A valine on one helix of the Cro protein sat at the heart of this binding site, ringed by aromatic and aliphatic side chains from a nanobody.

The target was Cro: MARSEIEVGELYMILKDRKQLASVMIVQGISQRELAKAAGWKSHSYLGRLLRGEKRTLDGDAALRIAHRLGMPVDMLFLTVVSEKTGSEIRSSDTKRGVA

The starting binder was this nanobody: EVQLVESGGGLVQAGGSLRLSCAASGFTSSTYYVYWYRQAPGKQRVVVASIISNGLTFYSNSVKGRFTISRDNAKNTVYLQMNSLKPEDTAVYYCARLDFYEDKNSVHWGQGTQVTVSS

A model of the two together, with the target as the first chain:
């Protein structure tokens, strides 16, 4: 499946610290549902996984929207990663075979 | 009654330094986080530095290496040391404090202090 591979140079984000994310949501009075909607997600399920530490990765568009909604610079919440290999770490959210 | 009071703002030339203070009174929580926000004219209020559990600190890339957040629990005060100031650091700076209590959390904001950096 060609779409399972990411291009070299493609950006993705890693959440630096889930406690910082949780606490700034409290400071800003933003619920998981509100923030997930801002991220472009239909449900807050993935955001819950990020907050519980079960997942750490997300695409750049979602990361940017989350940061903007929270009034927090994206670099303060997320580490930007540029993929150097096709089909490696950035595909953690894909299918089980790593549809890679 | 709880209060957060920011101080230490002012007019400074580029390359200069200022130290902001966020003095807290009336708080009884032993666990709290502090965020320094800034808001430039016409812009969103954004975090530039934070100090959270166990003294862990975070900085935006725009201020990393120039700004240092620190906590003095004896004085119930959090500081933001701002070195190598640039005109783009011009903003109103706010401290926000998140306190953890057994049954609840609380959030309080200071009224802000103006920092103006001239070229």
């Amino acid at each position: 499946m060609a779409r399972s591979e990411i291009e070299v140079g493609e950006l993705y984000m890693i959440l630096k610290d889930r406690k910082q994310l949780a606490s700034v949501m409290i400071v800003q009075g933003i619920s998981q549902r509100e923030l997930a909607k801002a991220a472009g997600w239909k449900s807050h399920s993935y955001l819950g996984r990020l907050l519980r530490g079960e997942k750490r990765t997300l695409d750049g568009d979602a990361a940017l929207r989350i940061a903007h909604r929270l009034g927090m610079p994206v670099d303060m919440l997320f580490l930007t990663v540029v993929s150097e290999k096709t089909g490696s770490e950035i595909r953690s959210s894909d299918t089980k075979r790593g549809v890679a | 009654e709880v209060q957060l009071v920011e101080s230490g703002g002012g007019l400074v030339q580029a390359g200069g330094s200022l130290r902001l203070s966020c003095a807290a009174s009336g708080f009884t929580s032993s666990t709290y986080y502090v965020y320094w926000y800034r808001q430039a004219p016409g812009k969103q209020r954004v975090v530039v530095a934070s100090i959270i559990s166990n003294g862990l600190t975070f900085y935006s890339n725009s201020v990393k290496g120039r700004f240092t957040i620190s906590r003095d629990n004896a004085k119930n005060t959090v500081y933001l040391q701002m070195n190598s100031l640039k005109p783009e650091d011009t903003a109103v700076y706010y401290c926000a404090r998140l306190d953890f209590y057994e049954d609840k959390n609380s959030v309080h904001w200071g009224q802000g202090t103006q920092v103006t950096v001239s070229s």

The structures and outcomes here are all model predictions, untested in the lab. Numbering runs sequentially along each chain, without an antibody scheme.

That valine, Cro's Val27, met the binder's Tyr35 in CDR1, Leu98 and Val107 in CDR3, and Tyr37 and Trp109 in the framework. The same Cro helix offered polar Gln20 and Ser23, with Asp17 and Met76 nearby. Each mutant was built from, and compared with, the best design so far, called the parent sequence. All edits were to the binder.

The first mutant changed phenylalanine 58 to glycine in CDR2 and asparagine 105 to isoleucine in CDR3. Phe58 had rested against Cro's Asp17, Gln20 and Met76, while Asn105 only grazed its Ile26. The predicted consequence was weaker binding. No reliable bound arrangement emerged, and this pair alone could not show which edit was responsible.

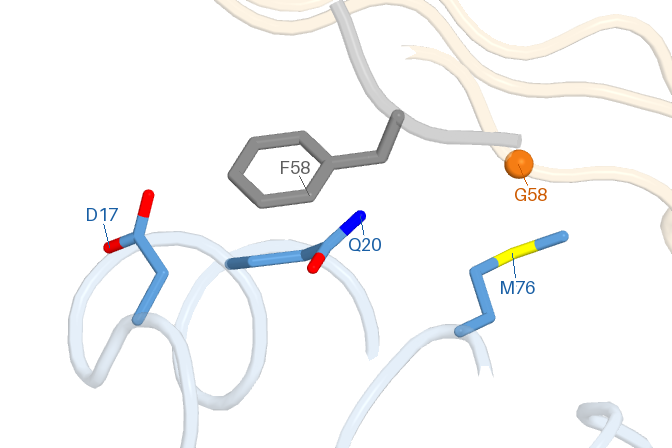
Phenylalanine 58 to glycine, with the old side chain in gray, the new residue in orange, and Cro's Asp17, Gln20 and Met76 in blue. Throughout, dashed lines are the polar contacts of just the one model drawn; a bond that most other predictions lack is treated as absent in the text.

Next came leucine 98 to phenylalanine, at a CDR3 position lying against Cro's Ser23, Ile26 and Val27. Computationally, this mutant bound far less well than the parent sequence. It could not be placed with confidence, perhaps because a rigid ring needed more room than the helix allowed.

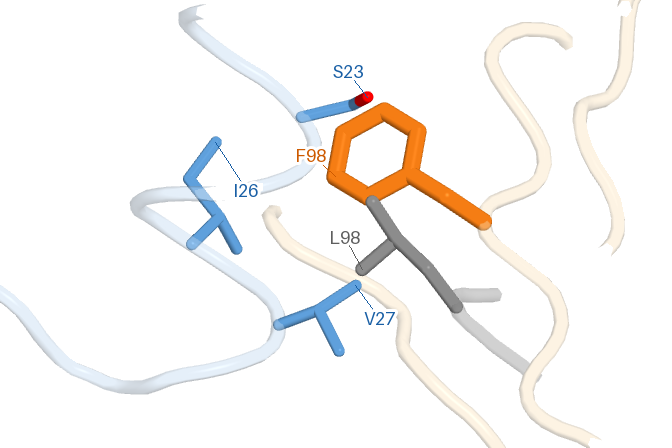
Leucine 98 to phenylalanine, beside Cro's Ser23, Ile26 and Val27.

Leucine 98 to tyrosine was paired with asparagine 105 to isoleucine, replacing two residues near Cro's Ile26. The prediction was a much worse binder. Its position was again uncertain, consistent with an aromatic ring at 98 crowding the interface, though the isoleucine may have contributed.

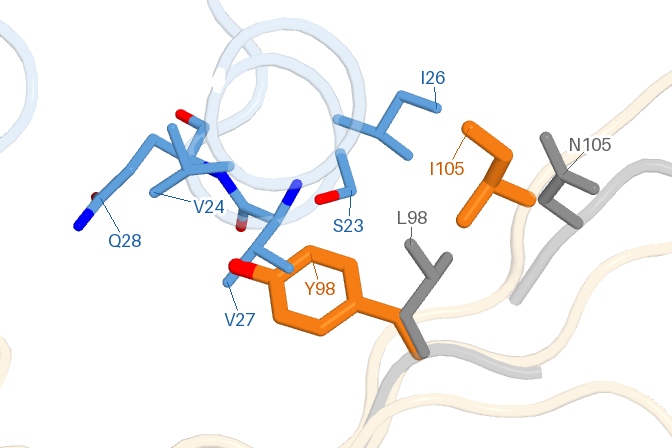
Leucine 98 to tyrosine and asparagine 105 to isoleucine, laid onto the parent's pose near Cro's Ser23, Ile26 and Val27.

Phenylalanine 58 to glycine was then made alone, removing the ring from Cro's Asp17, Gln20 and Met76. This left predicted affinity about as it was, and the edit was not kept. Gly58 merely brushed Met76, while the binder's Tyr35 gained contact with Cro's Val24 and lost its hydrogen bond to Ser23. The ring seemed dispensable, which cast suspicion on Ile105 in the first mutant.

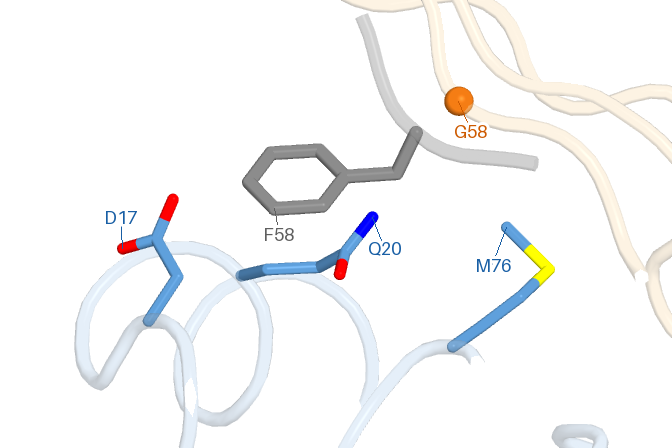
Phenylalanine 58 to glycine, facing Cro's Asp17, Gln20 and Met76.

Consider tyrosine 33 to phenylalanine, combined with phenylalanine 58 to glycine. Tyr33, in CDR1, had leaned on Cro's Ser23. Relative to the parent sequence, modelled affinity fell sharply, and no dependable complex formed. Since the glycine alone was neutral, the missing hydroxyl was the likely cause, although the starting contacts did not explain why.

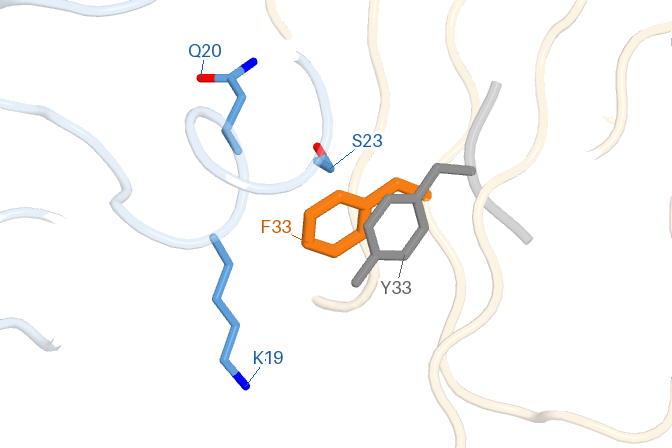
Tyrosine 33 to phenylalanine, near Cro's Lys19, Gln20 and Ser23.

Another mutant combined tyrosine 35 to asparagine with phenylalanine 58 to methionine. Tyr35 had hydrogen-bonded to Cro's Ser23 and covered Val27, while Phe58 lay by Cro's Met76. The computed consequence was greatly weakened binding, with no trustworthy pose. Asparagine was probably too short to replace the tyrosine, though the edits were not separated.

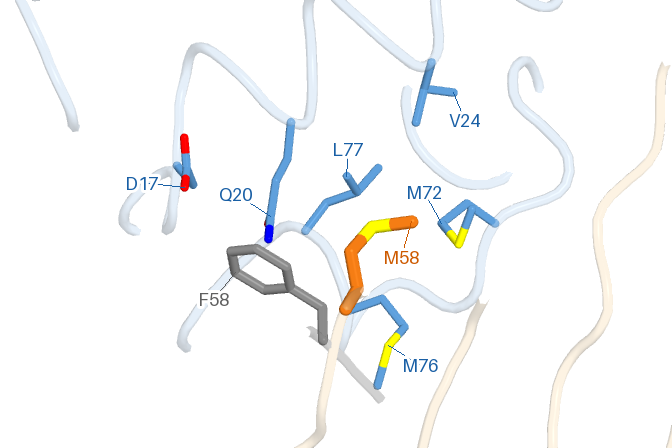
Phenylalanine 58 to methionine, among Cro's Asp17, Gln20, Met72 and Met76.

Serine 50 to lysine and phenylalanine 58 to proline altered two CDR2 residues touching Cro's Gln20, the serine through a hydrogen bond. In the model, this mutant compared very unfavorably with the parent sequence. Its placement was unresolved. A long lysine might have crowded Gln20, or proline might have distorted the binder's backbone.

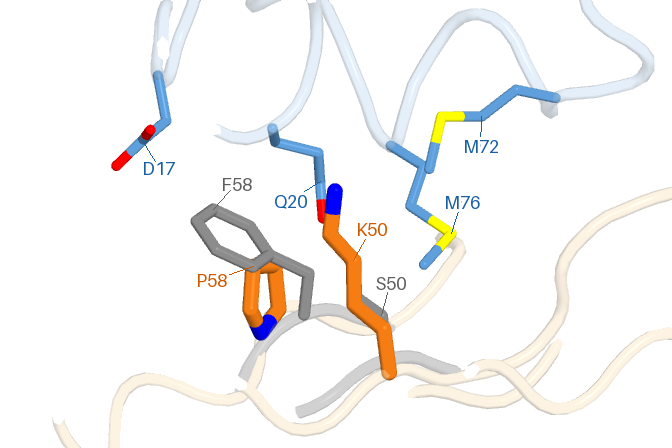
Serine 50 to lysine and phenylalanine 58 to proline, laid onto the parent's pose by Cro's Asp17, Gln20 and Met76.

Isoleucine 52 to threonine came with leucine 98 to valine. Ile52, in CDR2, had skimmed Cro's Asp17 and Gln20, and Leu98 had spanned its Ser23, Ile26 and Val27. This was predicted to be a better binder, and it became the parent sequence. Thr52 made no lasting contact, and Val98 kept Ser23 and Ile26. The binder's Tyr33 now hydrogen-bonded to Cro's Asp17 and touched Lys19, while framework contacts with Cro's His68 and Gly71 disappeared. The smaller side chains may have let CDR1 settle closer.

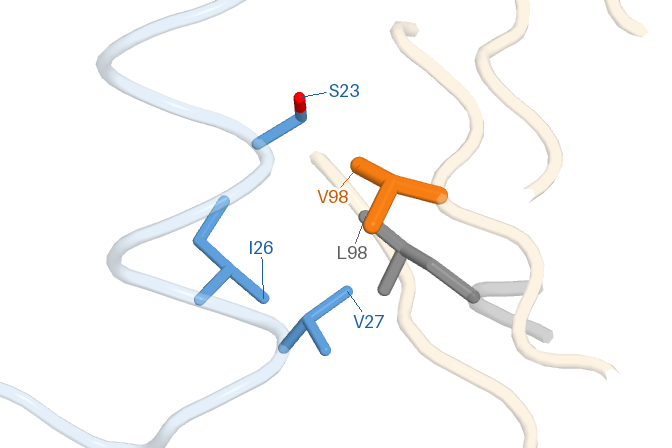
Leucine 98 to valine, against Cro's Ser23, Ile26 and Val27.

Tyrosine 35 to proline replaced a residue that now hydrogen-bonded to Cro's Gln20 and Ser23 and touched Val24, Val27 and Met76. The edit severely weakened predicted affinity and left no convincing pose. Proline offered neither the reach nor the hydroxyl, and probably disturbed the strand too.

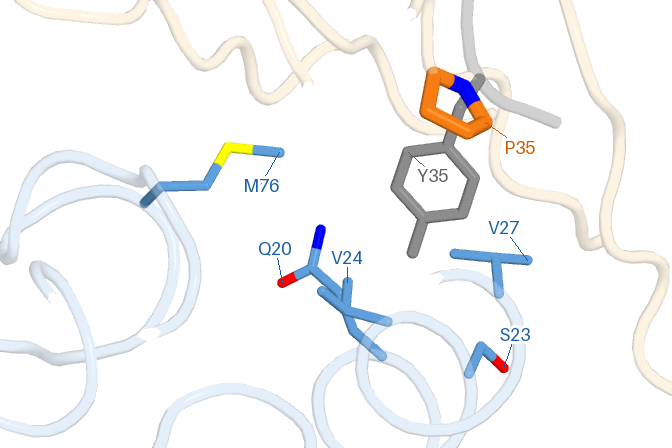
Tyrosine 35 to proline, with Cro's Gln20, Ser23, Val24, Val27 and Met76.

Take threonine 31 to aspartate, at a CDR1 position just within reach of Cro's Lys19. Relative to the parent sequence, computed affinity rose, and the edit was carried forward. Asp31 formed a salt bridge with Lys19, so complementary charge likely turned a marginal contact into a useful one.

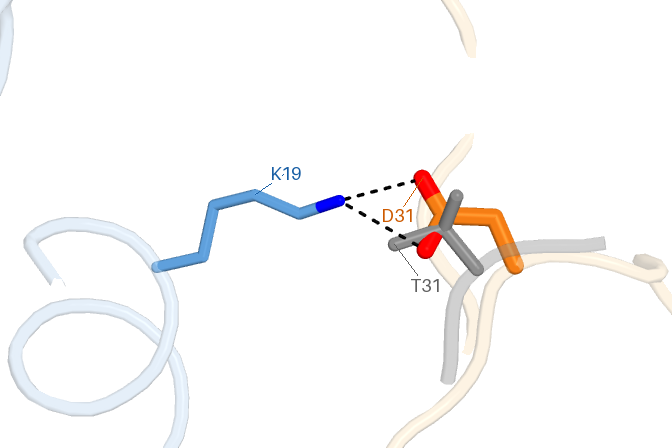
Threonine 31 to aspartate, next to Cro's Lys19.

Tyrosine 35 to phenylalanine removed the hydroxyl bonded to Cro's Ser23 but kept the ring that met Val24, Val27 and Met76. The modelled consequence was weaker binding. Phe35 still contacted Cro's Gln20, Ser23, Val24 and Val27, and hydrogen bonds appeared elsewhere, but these apparently did not make up for the hydroxyl.

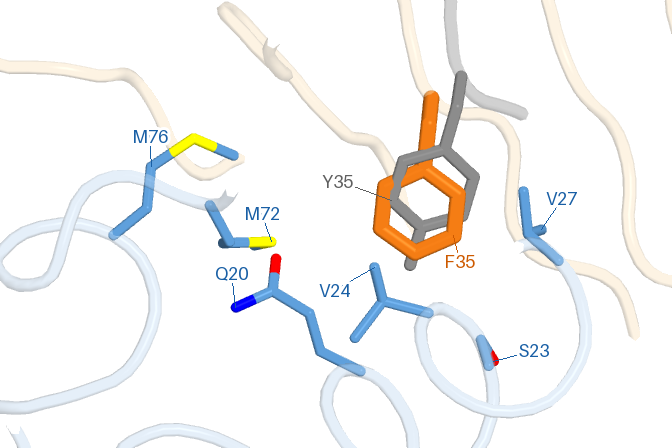
Tyrosine 35 to phenylalanine, amid Cro's Gln20, Ser23, Val24 and Val27.

Tyrosine 33 to histidine was joined by valine 98 to isoleucine. Tyr33 had hydrogen-bonded to Cro's Asp17 and lain along Lys19 and Gln20, while Val98 touched Cro's Ser23. Computationally, the mutant bound much less favorably than the parent sequence. The binder shifted, with His33 bonding to Ser23 and Ile98 meeting Cro's Ile26 and Val27. Losing the Asp17 bond and the Lys19 salt bridge plausibly outweighed these gains.

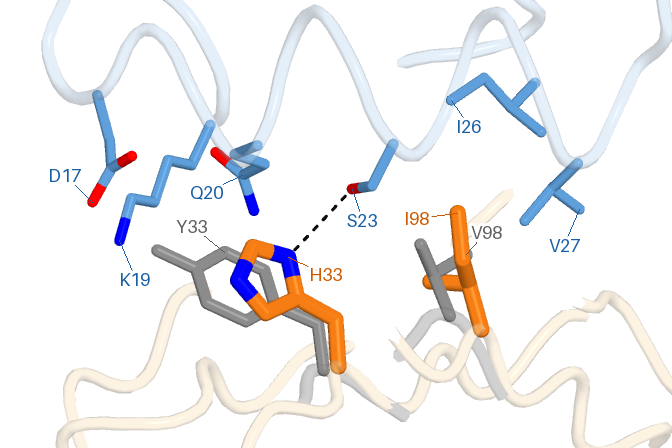
Tyrosine 33 to histidine and valine 98 to isoleucine, along Cro's Asp17, Lys19, Ser23, Ile26 and Val27.

Tyrosine 35 to leucine put an aliphatic group where the ring had reached Cro's Ser23, Val24, Val27 and Met76. The result was expected to be a far worse binder. Leu35 hardly reached the two valines, the pose moved, and the binder's Tyr33 let go of Cro's Asp17 and Lys19. Hydrophobicity alone seemed insufficient here.

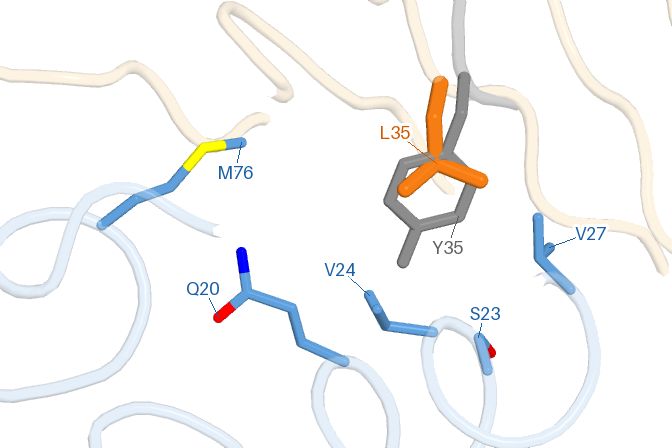
Tyrosine 35 to leucine, opposite Cro's Ser23, Val24, Val27 and Met76.

Tyrosine 35 to phenylalanine returned alongside alanine 96 to valine in CDR3. Both old residues had touched Cro's Val27. Together, the edits left predicted affinity roughly unchanged, and neither was kept. Phe35 met Cro's Gln20, Ser23 and Val24, while Val96 stayed on Val27. Because Phe35 alone had fared worse, the valine apparently compensated, perhaps by filling the space more snugly.

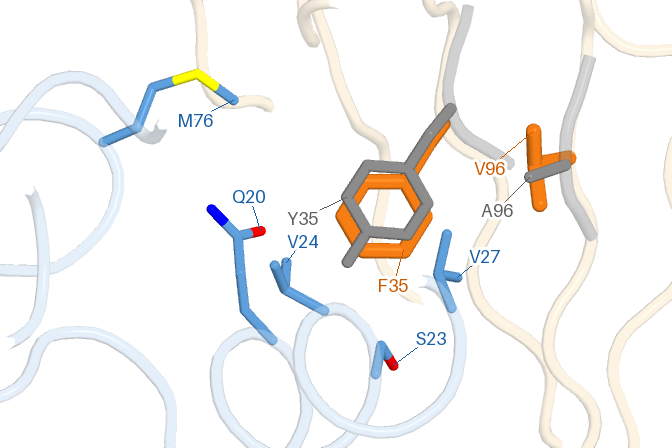
Tyrosine 35 to phenylalanine and alanine 96 to valine, near Cro's Gln20, Ser23, Val24 and Val27.

Now consider aspartate 31 to tyrosine with phenylalanine 100 to leucine. Asp31 had paired with Cro's Lys19, and Phe100 in CDR3 had covered that lysine and Ser23. Predicted affinity dropped far below that of the parent sequence. Tyr31 found no stable partner, and Leu100 retained only Lys19. The lost salt bridge was a likely cause, though losing the ring at 100 could also have mattered.

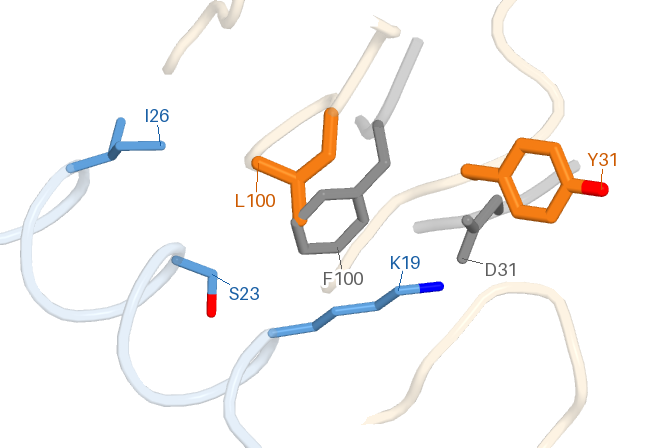
Aspartate 31 to tyrosine and phenylalanine 100 to leucine, around Cro's Lys19, Ser23 and Ile26.

Alanine 96 to glutamine replaced a methyl group sitting against Cro's Val27. The computed consequence was much weaker binding, without a credible pose. A long polar side chain probably fitted poorly in a hydrophobic spot that had accommodated alanine and valine.

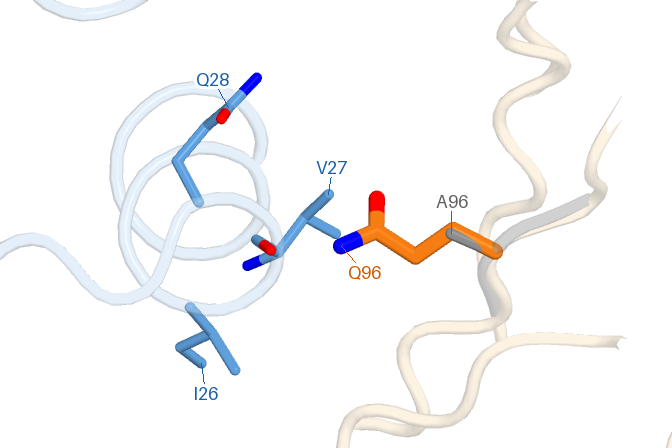
Alanine 96 to glutamine, laid onto the parent's pose beside Cro's Ile26, Val27 and Gln28.

Valine 98 to serine introduced a hydroxyl where valine had touched Cro's Ser23. In the model, this mutant bound comparably to the parent sequence, which was retained. Ser98 hydrogen-bonded to Ser23, but the binder's Tyr35 lost its own bond to that residue, suggesting an even trade.

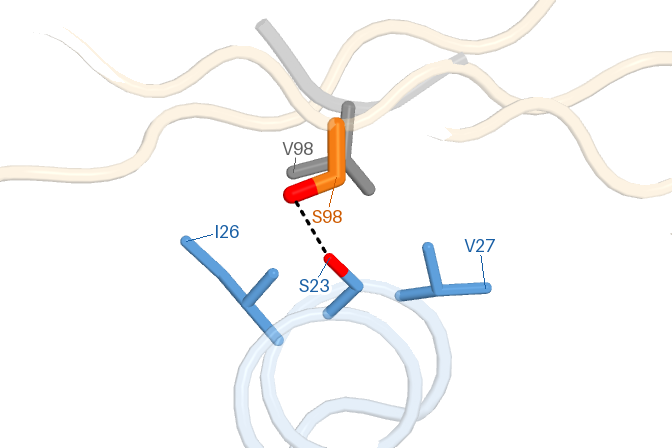
Valine 98 to serine, by Cro's Ser23, Ile26 and Val27.

In CDR2, leucine 56 to arginine accompanied phenylalanine 58 to glycine. Leu56 had lacked a consistent partner, while Phe58 now lay against Cro's Pro73, Asp75 and Met76. The prediction was a better binder, and both edits entered the parent sequence. Arg56 formed a salt bridge with Cro's Asp17, framework Lys64 formed one with Cro's Asp75, and the binder's Ser50 hydrogen-bonded to Cro's Gln20. Charge pairing probably helped, and removing the ring may have made room for it, but arginine was never tried alone.

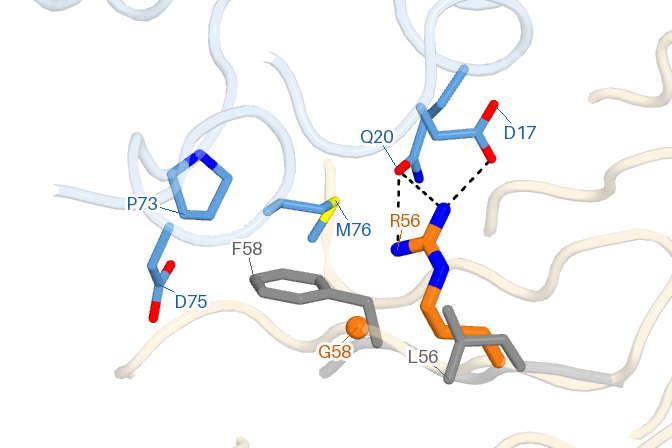
Leucine 56 to arginine and phenylalanine 58 to glycine, with Cro's Asp17, Gln20, Asp75 and Met76.

Valine 98 to leucine restored the longer side chain where valine had met Cro's Ser23. This weakened predicted affinity. Leu98 added contacts with Cro's Ile26 and Val27, but the binder's Tyr33 lost its hydrogen bond to Cro's Asp17, and Tyr35 switched its bond from Cro's Ser23 to Gln20. Extra bulk seemed to unsettle CDR1, supporting a role for valine in the earlier gain.

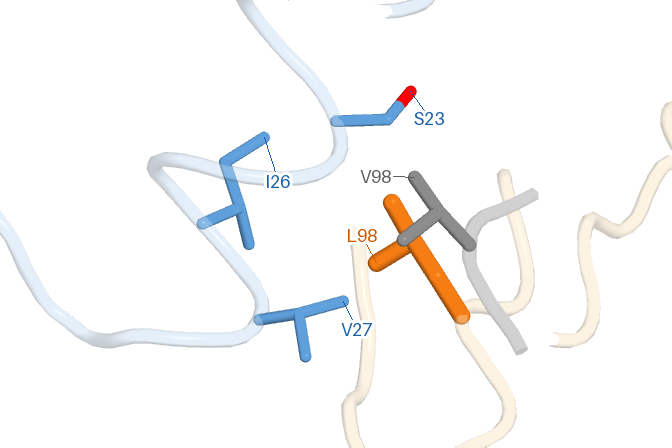
Valine 98 to leucine, alongside Cro's Ser23, Ile26 and Val27.

The best design overall carried threonine 31 to aspartate, isoleucine 52 to threonine, leucine 56 to arginine, phenylalanine 58 to glycine and leucine 98 to valine. It was predicted to bind far better than the start, with a confidently modelled interface.

Its sequence was: EVQLVESGGGLVQAGGSLRLSCAASGFTSSDYYVYWYRQAPGKQRVVVASITSNGRTGYSNSVKGRFTISRDNAKNTVYLQMNSLKPEDTAVYYCARVDFYEDKNSVHWGQGTQVTVSS

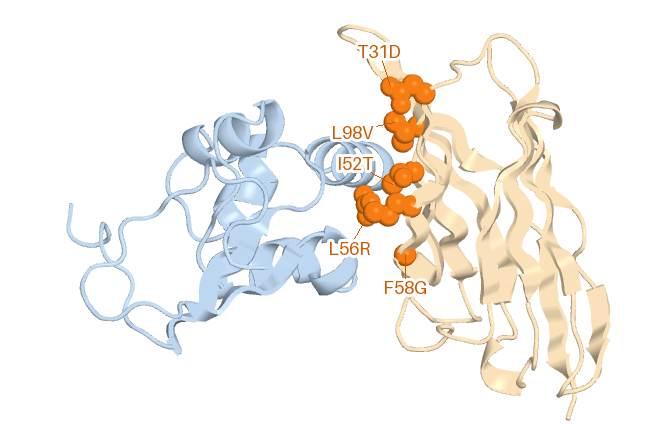
The whole final complex, with Cro in pale blue, the binder in pale orange, and side chains that differ from the start as orange spheres.

The predictions favored a binder that surrounded Cro's Val27 with nonpolar surface, supplied by Tyr37, Ala96, Val107 and Trp109, and matched the polar groups beyond it. Tyrosine was preferred at binder positions 33 and 35, combining a broad ring with a hydroxyl for Cro's Asp17 and Ser23, respectively. The binder's small Ser50 served Cro's Gln20, and its Phe100 covered Cro's Lys19. Around the edge, opposite charges were favored: an acid at 31 for Cro's Lys19, and bases at 56 and 64 for Cro's Asp17 and Asp75.

Elsewhere on the binder, the models favored small residues: valine or serine at 98, and alanine or possibly valine at 96, with no ring needed at 58. They argued against aromatic bulk at 98, a long polar side chain at 96, proline at the interface positions tried, and replacements that stripped Tyr33 or Tyr35 of its reach or its hydroxyl.